# Antibody variants against an Smr/MutS family protein

The target was an Smr/MutS family protein from Eubacteriales, possibly a single domain of it.

Target sequence: MTVDIHGMTAEQAKKTLIQKIERLPKDYGQITVIHGYHAGNRLQTMVRKELKHSRLKRRILTMNAGETILIIE

Starting antibody Fv, numbered sequentially along each chain: VH: QVQLQQSGPRLVRPSQTLSLTCAISGDSITNSNRAWSWIRQSPSRGLEWLGRTYVGSNPENDYAVSVKSRITVNPDTSRNQFTLQLNSVTPEDTALYYCARLTGPGLELYFDYWGQGTLVTVSS VL: QSALTQPASVSGSPGQSITISCTGTSSDVIYIRAVTWYQQHPDKAPKVLLYYLNKRPSGVSSRFSGSKSGNTASLTISGLQAEDQADYHCSSPFDLTVQVFGGGTKLTVL

Predicted starting complex, target first:
């Protein structure tokens, strides 16, 4: 699942991501978050350091600084 | 086509710094789709990832927790190469050292090109 | 000691299929879906066989396939050949860009 949060506020993006996480089937899967980093690191920082949920187990960085992979169980 | 050529000393004394160089041909160290890594191999530990440098659009270095206090990976963009410095070595750092290129989108990550390997012995 | 556990050795005869396992010691640490397999012949660097569990780079034989069940990834080699005798390593992303390798499996072709 890919979620593009460009153009959202950090508050809107957090709410959207939490809703997506809660709707995922048990013991699955990953969410690719497209957030960017140049014009505003606020979304990147929120996704990588601030977002919390009991199902969010891991944040994995790729070589694309504008994305983060969330591992959801 | 892509080649990683390693160089550096094969014998290092305990407490000294292990220093290796990896020269890149057929690609650029600044390629935003690549990261440049050091991996070592020993009979007791198998393959062990040590760290990487990413010199693309958002430069970043990352290191294994086990060596984080002693390791530095330095890119040299003018020479298209990167180095490993591992401080305060002990005999447990004796291993076959590889440099390797990490590639792939998202979680589809793998090391596609490896250097020839450098066997480094840490001994008195 | 690795977070990924492999059997130390596996053997098979030419023409048979064999399977090598790679098990995460904790599901909270290891993402098995993203396992990569490497083949390593004596005195050579590892070479990728499969990545992201079951994707095959150009030039890798379709005899190599990957699967998972629970917290275990499996490499299957069908139609075993003498040149398949090598060491096999699994790896997976670990938290925030860190990579972890399994202990390796020596495959002997009898």
């Amino acid at each position: 699942m890919t979620v593009d949060i460009h153009g959202m506020t950090a508050e809107q993006a957090k709410k959207t991501l939490i809703q997506k996480i809660e709707r995922l089937p048990k013991d699955y899967g990953q969410i690719t978050v497209i957030h960017g980093y140049h014009a505003g690191n606020r979304l990147q920082t929120m996704v990588r350091k601030e977002l919390k949920h009991s199902r969010l187990k891991r944040r994995i960085l790729t070589m694309n600084a504008g994305e983060t992979i969330l591992i959801i169980e | 086509q892509v080649q990683l050529q390693q160089s550096g000393p094969r014998l290092v004394r305990p407490s000294q710094t292990l220093s290796l160089t990896c020269a890149i041909s057929g690609d650029s160290i600044t390629n935003s789709n690549r990261a440049w890594s050091w991996i070592r191999q020993s009979p007791s530990r198998g393959l062990e990832w040590l760290g990487r440098t990413y010199v693309g659009s958002n430069p970043e270095n990352d290191y294994a927790v086990s060596v984080k206090s002693r390791i530095t990976v330095n890119p040299d963009t003018s020479r298209n190469q990167f180095t490993l410095q591992l401080n305060s070595v002990t005999p447990e750092d004796t291993a076959l050292y590889y440099c390797a290129r990490l590639t792939g989108p998202g979680l589809e990550l793998y090391f596609d090109y490896w250097g020839q390997g450098t066997l480094v012995t840490v001994s008195s | 000691q690795s977070a990924l556990t492999q059997p130390a050795s596996v053997s098979g005869s030419p023409g048979q299929s064999i399977t090598i396992s790679c098990t995460g010691t904790s599901s909270d640490v290891i993402y098995i879906r993203a396992v990569t397999w490497y083949q390593q012949h004596p005195d050579k660097a590892p070479k990728v066989l499969l990545y992201y569990l079951n994707k095959r780079p150009s030039g890798v034989s379709s005899r190599f396939s990957g699967s998972k069940s629970g917290n275990t990834a499996s490499l299957t080699i069908s139609g075993l050949q003498a040149e398949d005798q090598a060491d096999y390593h699994c790896s997976s992303p670990f938290d925030l860009t860190v990579q972890v390798f399994g202990g390796g499996t020596k495959l002997t072709v009898l």

All structures and outcomes described here were computed from models of the binding interface, not measured.

## Round 1: heavy L102V

Heavy L102V lowered predicted affinity. This CDR-H3 leucine had only grazed target M63, yet the valine variant could not be placed reliably on the target. So faint a contact did not explain the loss. The starting design remained the incumbent.

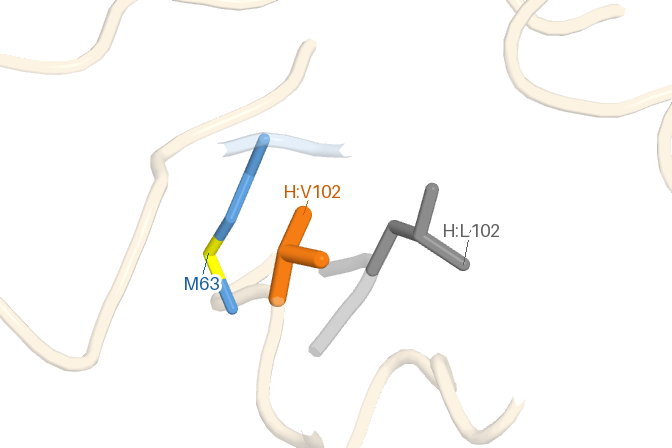
Heavy L102V beside target M63, with the old side chain gray, the new one orange and the target blue. In every panel, a dashed line is a polar contact in that particular model; the description keeps to bonds found in a majority of the models.

## Round 2: heavy A35G, heavy Y54L, light Y31L

Together, heavy A35G, heavy Y54L and light Y31L were expected to enhance affinity greatly. Heavy G35 in CDR-H1 retained little of alanine's packing on target M63, while heavy L54 in CDR-H2 packed against that methionine in place of tyrosine's hydrogen bond to its backbone. In CDR-L1, light L31 gave up a hydrogen bond to target Q30 and packing on I71, merely brushing R58.

Elsewhere, heavy E60 gained a hydrogen bond to target Q44 and contact with A65, heavy D62 reached target L61, and light V29 lost its backbone hydrogen bond to target R58. Leucine plausibly suited the nonpolar methionine, but no mutation could be credited alone. All three were carried forward.

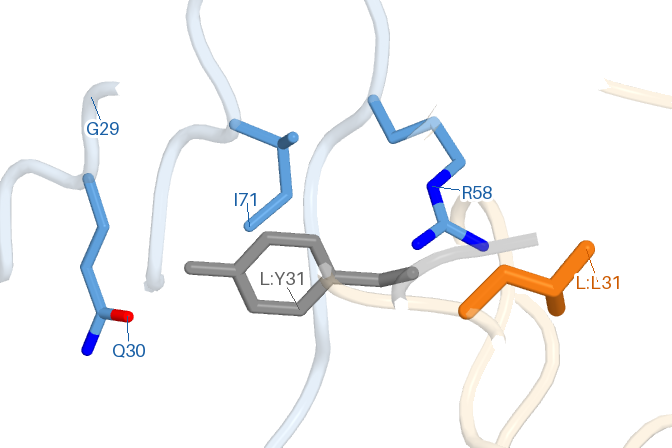
Light Y31L with target G29, Q30, R58 and I71.

## Round 3: heavy E60T

Heavy E60T left predicted affinity about the same, and the incumbent stayed. Threonine kept this CDR-H2 position against target A65 but lost the hydrogen bond to Q44 and salt bridge with R48. Meanwhile, light L96 gained packing on target R48. The glutamate's polar contacts may have offered little net benefit.

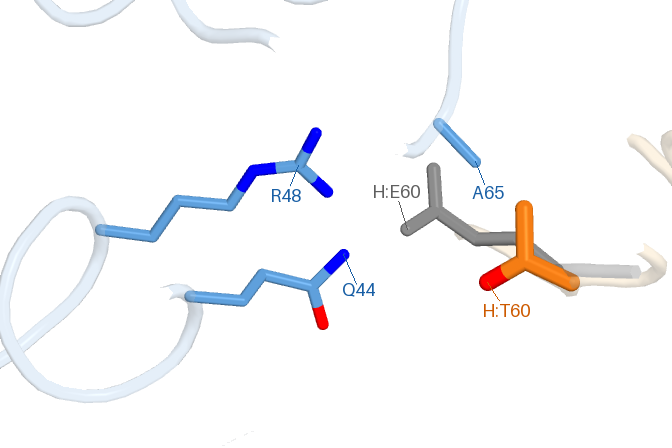
Heavy E60T with target Q44, R48 and A65.

## Round 4: heavy E60D, G104Y, L109D

Heavy E60D, G104Y and L109D were predicted to destabilize the complex severely and were discarded. In CDR-H3, heavy L109 had rested on target M63 and heavy G104 had skimmed it. Charge or bulk there may have mattered more than shortening heavy E60, but the variant gave no dependable binding geometry to inspect.

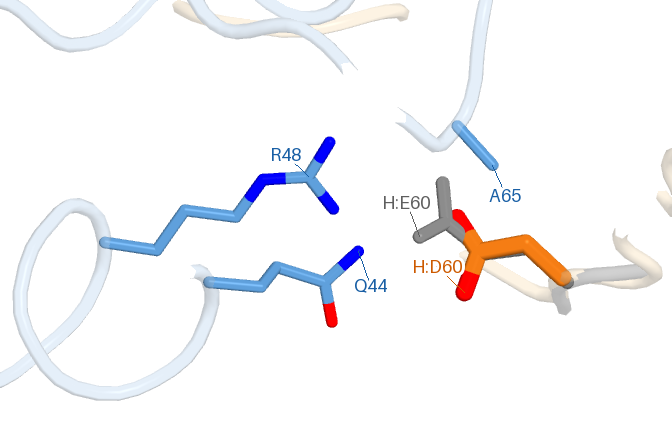
Heavy E60D, overlaid on the incumbent's pose, with target Q44, R48 and A65.

## Round 5: light T97E

Predicted affinity was higher with light T97E, which joined the incumbent. Neither residue at this CDR-L3 position touched the target consistently. Neighboring light L96 gained packing on target R48, but that had also happened in round 3 without benefit, so the contacts left the gain unexplained.

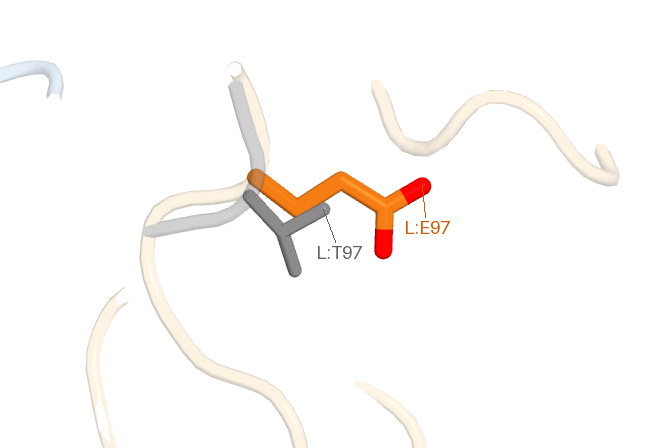
Light T97E, with no target residue near enough to draw.

## Round 6: heavy E60I, heavy G106I, light L96T

Combining heavy E60I, heavy G106I and light L96T was expected to reduce affinity sharply, so the incumbent stood. Heavy I60 lay against target Y37 and A65 without glutamate's polar contacts, and heavy I106 in CDR-H3 pressed on target T62 and I69, which glycine had only brushed. Light T96 kept the backbone hydrogen bond with target R59 but lost L61. That lost packing, or the new proximity of heavy K68 to the similarly charged target K49, may have contributed.

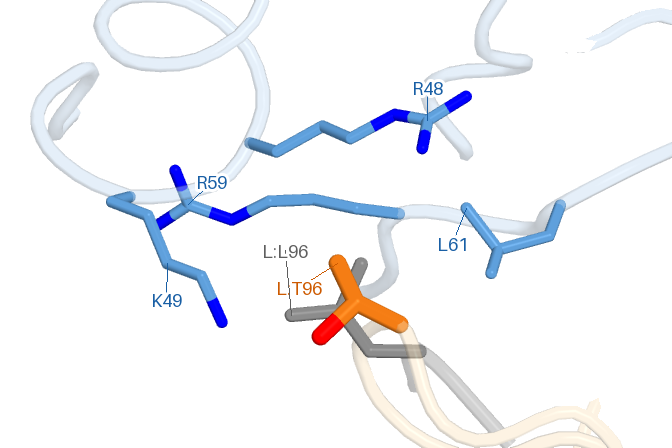
Light L96T with target R48, K49, R59 and L61.

## Round 7: heavy L107F

Heavy L107F made little difference to predicted affinity and was not kept. Like leucine, phenylalanine in CDR-H3 covered target I60 and I69, suggesting that this nonpolar strand surface accepted either an aliphatic or an aromatic partner.

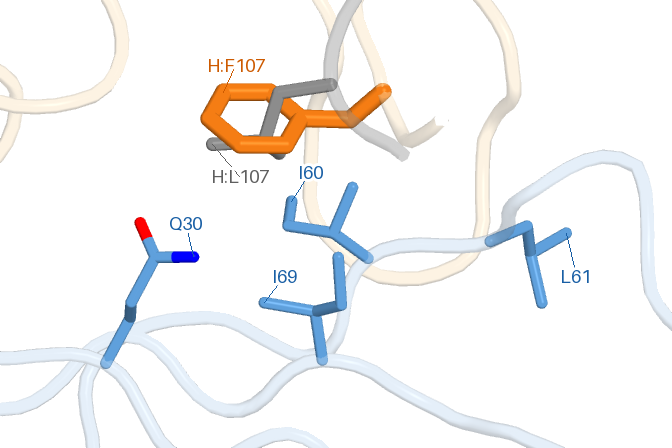
Heavy L107F with target Q30, I60, L61 and I69.

## Round 8: heavy R52Q

Heavy R52Q was predicted to destabilize the complex and was dropped. The CDR-H2 arginine had hydrogen-bonded to the backbone of target T62, whereas glutamine found no lasting partner. The shorter, neutral side chain probably could not reach this loop.

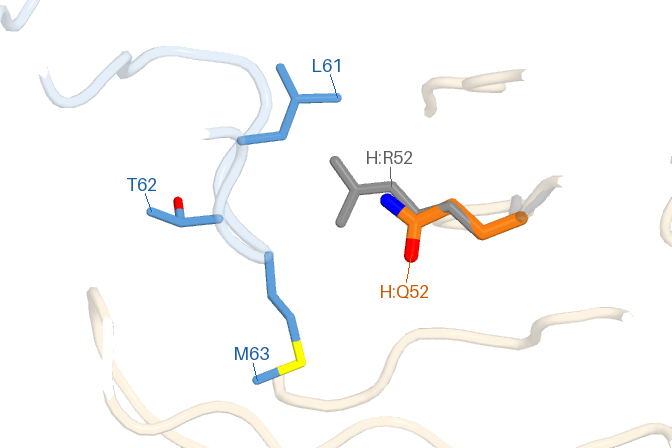
Heavy R52Q with target L61, T62 and M63.

## Round 9: heavy N58D

With heavy N58D, predicted affinity was essentially unchanged. Aspartate preserved the CDR-H2 contact with target Y37 and added a hydrogen bond to H38, perhaps offset by the cost of stripping water from a charge. The incumbent kept asparagine.

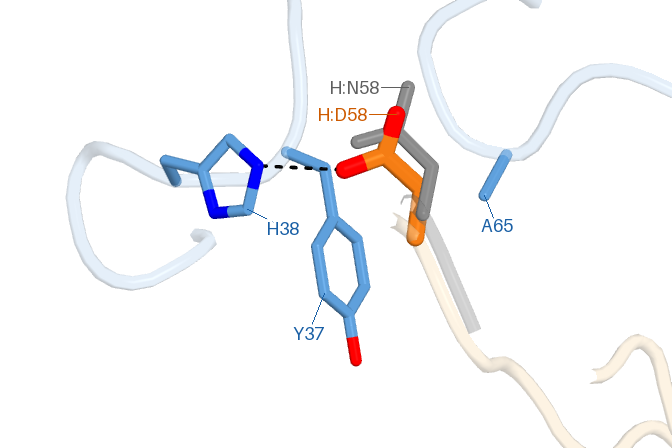
Heavy N58D with target Y37, H38 and A65.

## Round 10: heavy G35I, light D28L, light V29H

Predicted affinity was far lower with heavy G35I, light D28L and light V29H, and none was retained. Light L28 forfeited a salt bridge with target R58 and a backbone hydrogen bond to E73, while light H29 newly met target Y28. Heavy I35 packed against target M63, but heavy R52, L54 and N58 lost their contacts. Either crowding of CDR-H2 or the missing charge pair could have been responsible.

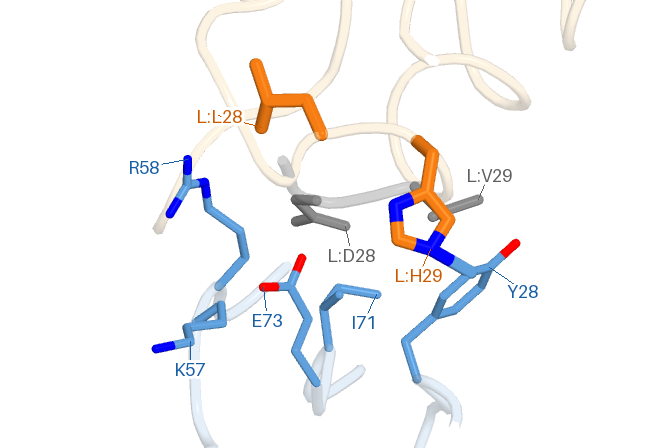
Light D28L and V29H with target Y28, K57, R58, I71 and E73.

## Round 11: light I30T

Light I30T was expected to leave affinity much as it was, and the incumbent held. Threonine in CDR-L1 still touched target I71, adding packing on Y28 and hydrogen bonds to R58. Extra contacts alone did not ensure a better prediction.

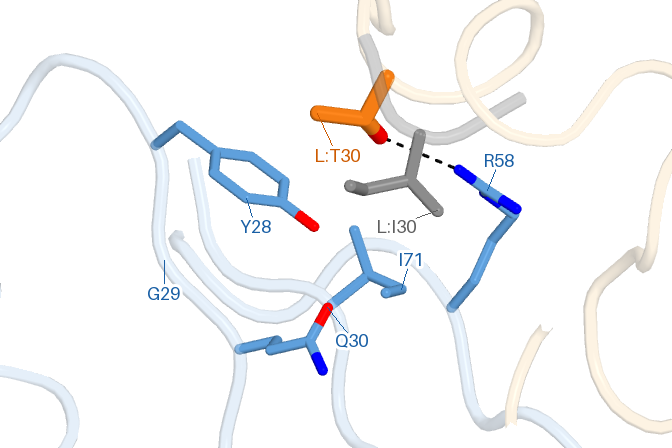
Light I30T with target Y28, G29, Q30, R58 and I71.

## Round 12: heavy S32N, heavy E60G, light F94G

Heavy S32N, heavy E60G and light F94G were jointly neutral for predicted affinity and were not adopted. Heavy position 32 had no persistent contact before or after. Heavy G60 lost the links to target Q44 and R48, and light G94 lost phenylalanine's packing on target R58. New contacts may have compensated, including heavy P59 on target Y37 and a hydrogen bond from light T25 to target R58.

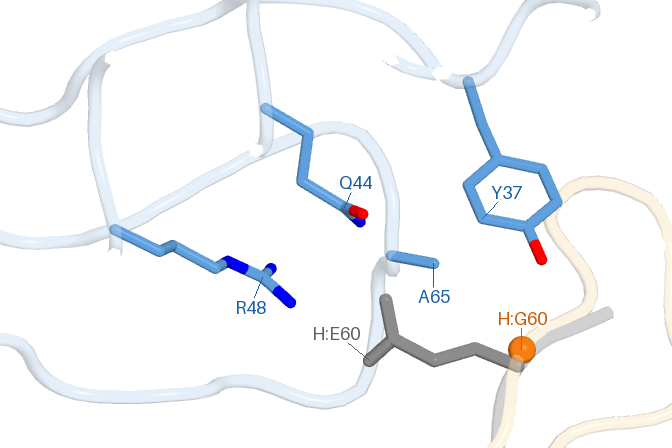
Heavy E60G with target Y37, Q44, R48 and A65.

## Round 13: light I30G

Light I30G had no clear effect on predicted affinity, leaving the incumbent in place. Glycine only skimmed target Y28, I71 and E73, so isoleucine's packing on I71 appeared dispensable.

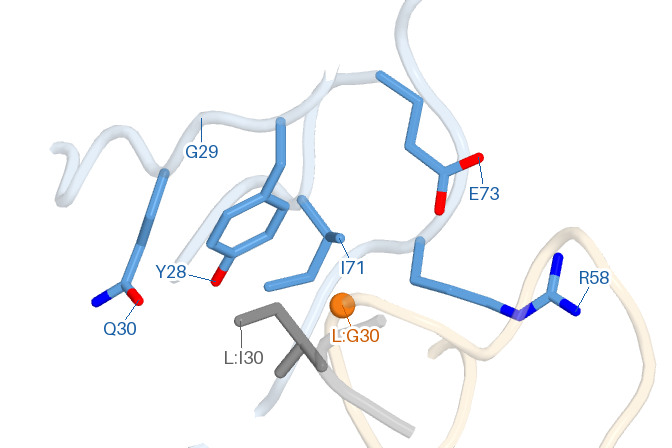
Light I30G with target Y28, R58, I71 and E73.

## Round 14: light S27N

Predicted affinity held level with light S27N, which was set aside. Serine and asparagine both made only glancing contact with target E73, consistent with a peripheral CDR-L1 position.

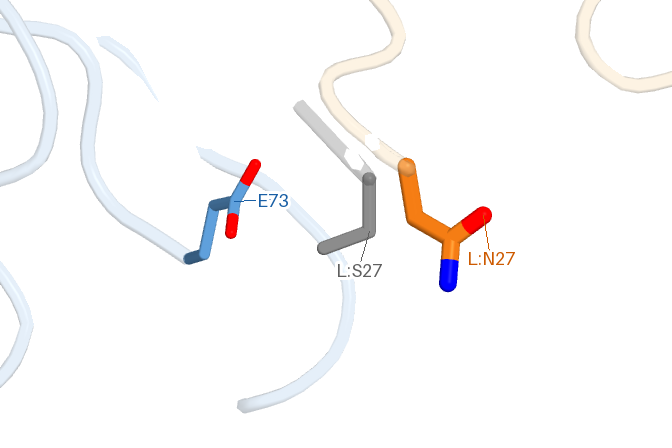
Light S27N with target E73.

## Round 15: light I30G, F94G, L96M

Light I30G, F94G and L96M left the predicted stability of the complex similar, and the incumbent remained. The glycines surrendered packing on target I71 and R58, respectively. Methionine reproduced leucine's contacts with target R48, R59 and L61, including the backbone hydrogen bond with R59, probably because it is similarly sized and nonpolar.

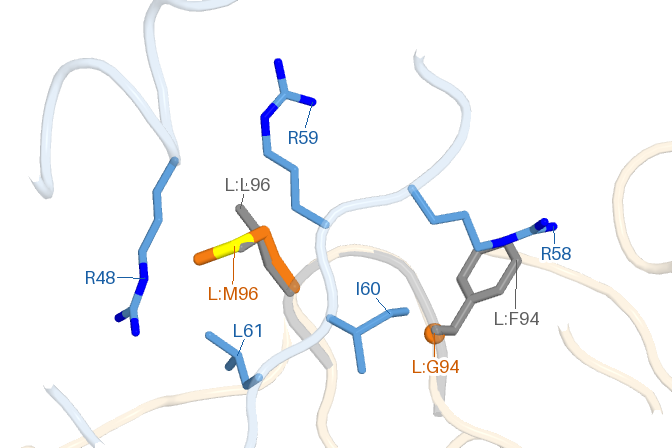
Light L96M and F94G with target R48, R58, R59, I60 and L61.

## Round 16: heavy R52Y

Heavy R52Y was expected to reduce affinity greatly and was rejected. Tyrosine still hydrogen-bonded to the backbone of target T62, while heavy P59 gained a backbone hydrogen bond to target Y37 and light L96 lost target R48. Taken with round 8, this suggested that arginine's shape or charge mattered beyond the hydrogen bond itself.

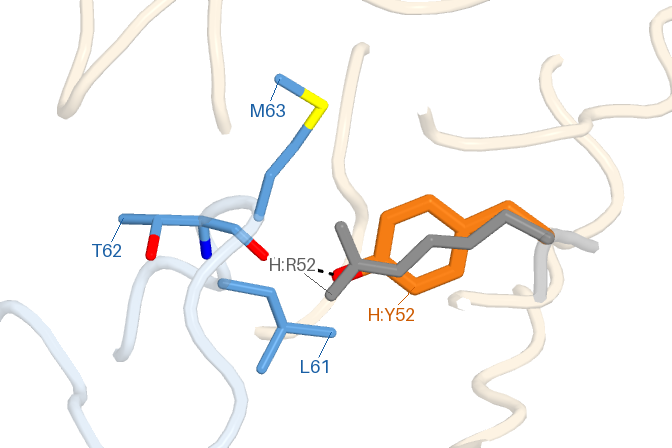
Heavy R52Y with target L61, T62 and M63.

## Round 17: heavy L54V, heavy N58D, light L96Y

Heavy L54V, heavy N58D and light L96Y were predicted to destabilize the complex strongly, so the incumbent stayed. The shorter heavy V54 scarcely reached target M63, while heavy D58 remained on target Y37. Light Y96 kept its backbone pairing with target R59 and hydrogen-bonded to the R48 backbone, but lost L61. Since heavy N58D alone had been neutral, weaker packing on target M63 or L61 seemed the likelier cause.

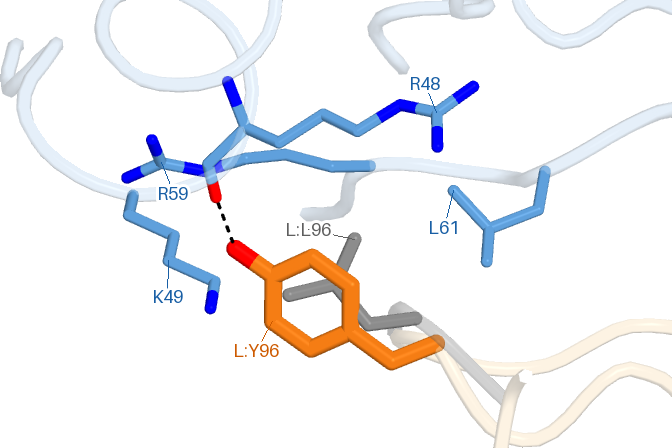
Light L96Y with target R48, K49, R59 and L61.

## The final design and the target's preferences

The best design carried heavy A35G and Y54L with light Y31L and T97E. Its predicted affinity was far higher than that of the starting design, and its interface was modelled with moderate confidence.

Final sequence: VH: QVQLQQSGPRLVRPSQTLSLTCAISGDSITNSNRGWSWIRQSPSRGLEWLGRTLVGSNPENDYAVSVKSRITVNPDTSRNQFTLQLNSVTPEDTALYYCARLTGPGLELYFDYWGQGTLVTVSS VL: QSALTQPASVSGSPGQSITISCTGTSSDVILIRAVTWYQQHPDKAPKVLLYYLNKRPSGVSSRFSGSKSGNTASLTISGLQAEDQADYHCSSPFDLEVQVFGGGTKLTVL

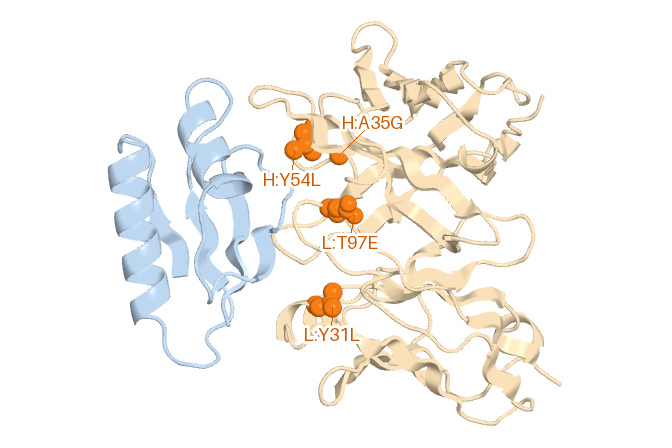
The final complex, with the target pale blue, the binder pale orange and side chains differing from the start as orange spheres.

The predictions favored nonpolar coverage of the target's I60 to M63 stretch. Leucines at heavy 54, 102 and 109 met target M63, and leucine or phenylalanine at heavy 107 covered target I60 and I69. Leucine or methionine at light 96 reached target L61 while pairing with the R59 backbone. Among polar residues, heavy R52 at the backbone of target T62 had the clearest support. Glutamate was favored at light 97 without steady contact, whereas support for light D28 opposite target R58, and for glycine at heavy 35, came only from combined mutations.

The predictions tolerated the single substitutions tried at light 27 and 30 and heavy 58 and 60, but disfavored replacing heavy R52 or shortening heavy L102. Less certainly, because these changes came in groups, they argued against bulk at heavy 35, 104 and 106, charge at heavy 109, valine at heavy 54, and side chains at light 96 that abandoned target L61.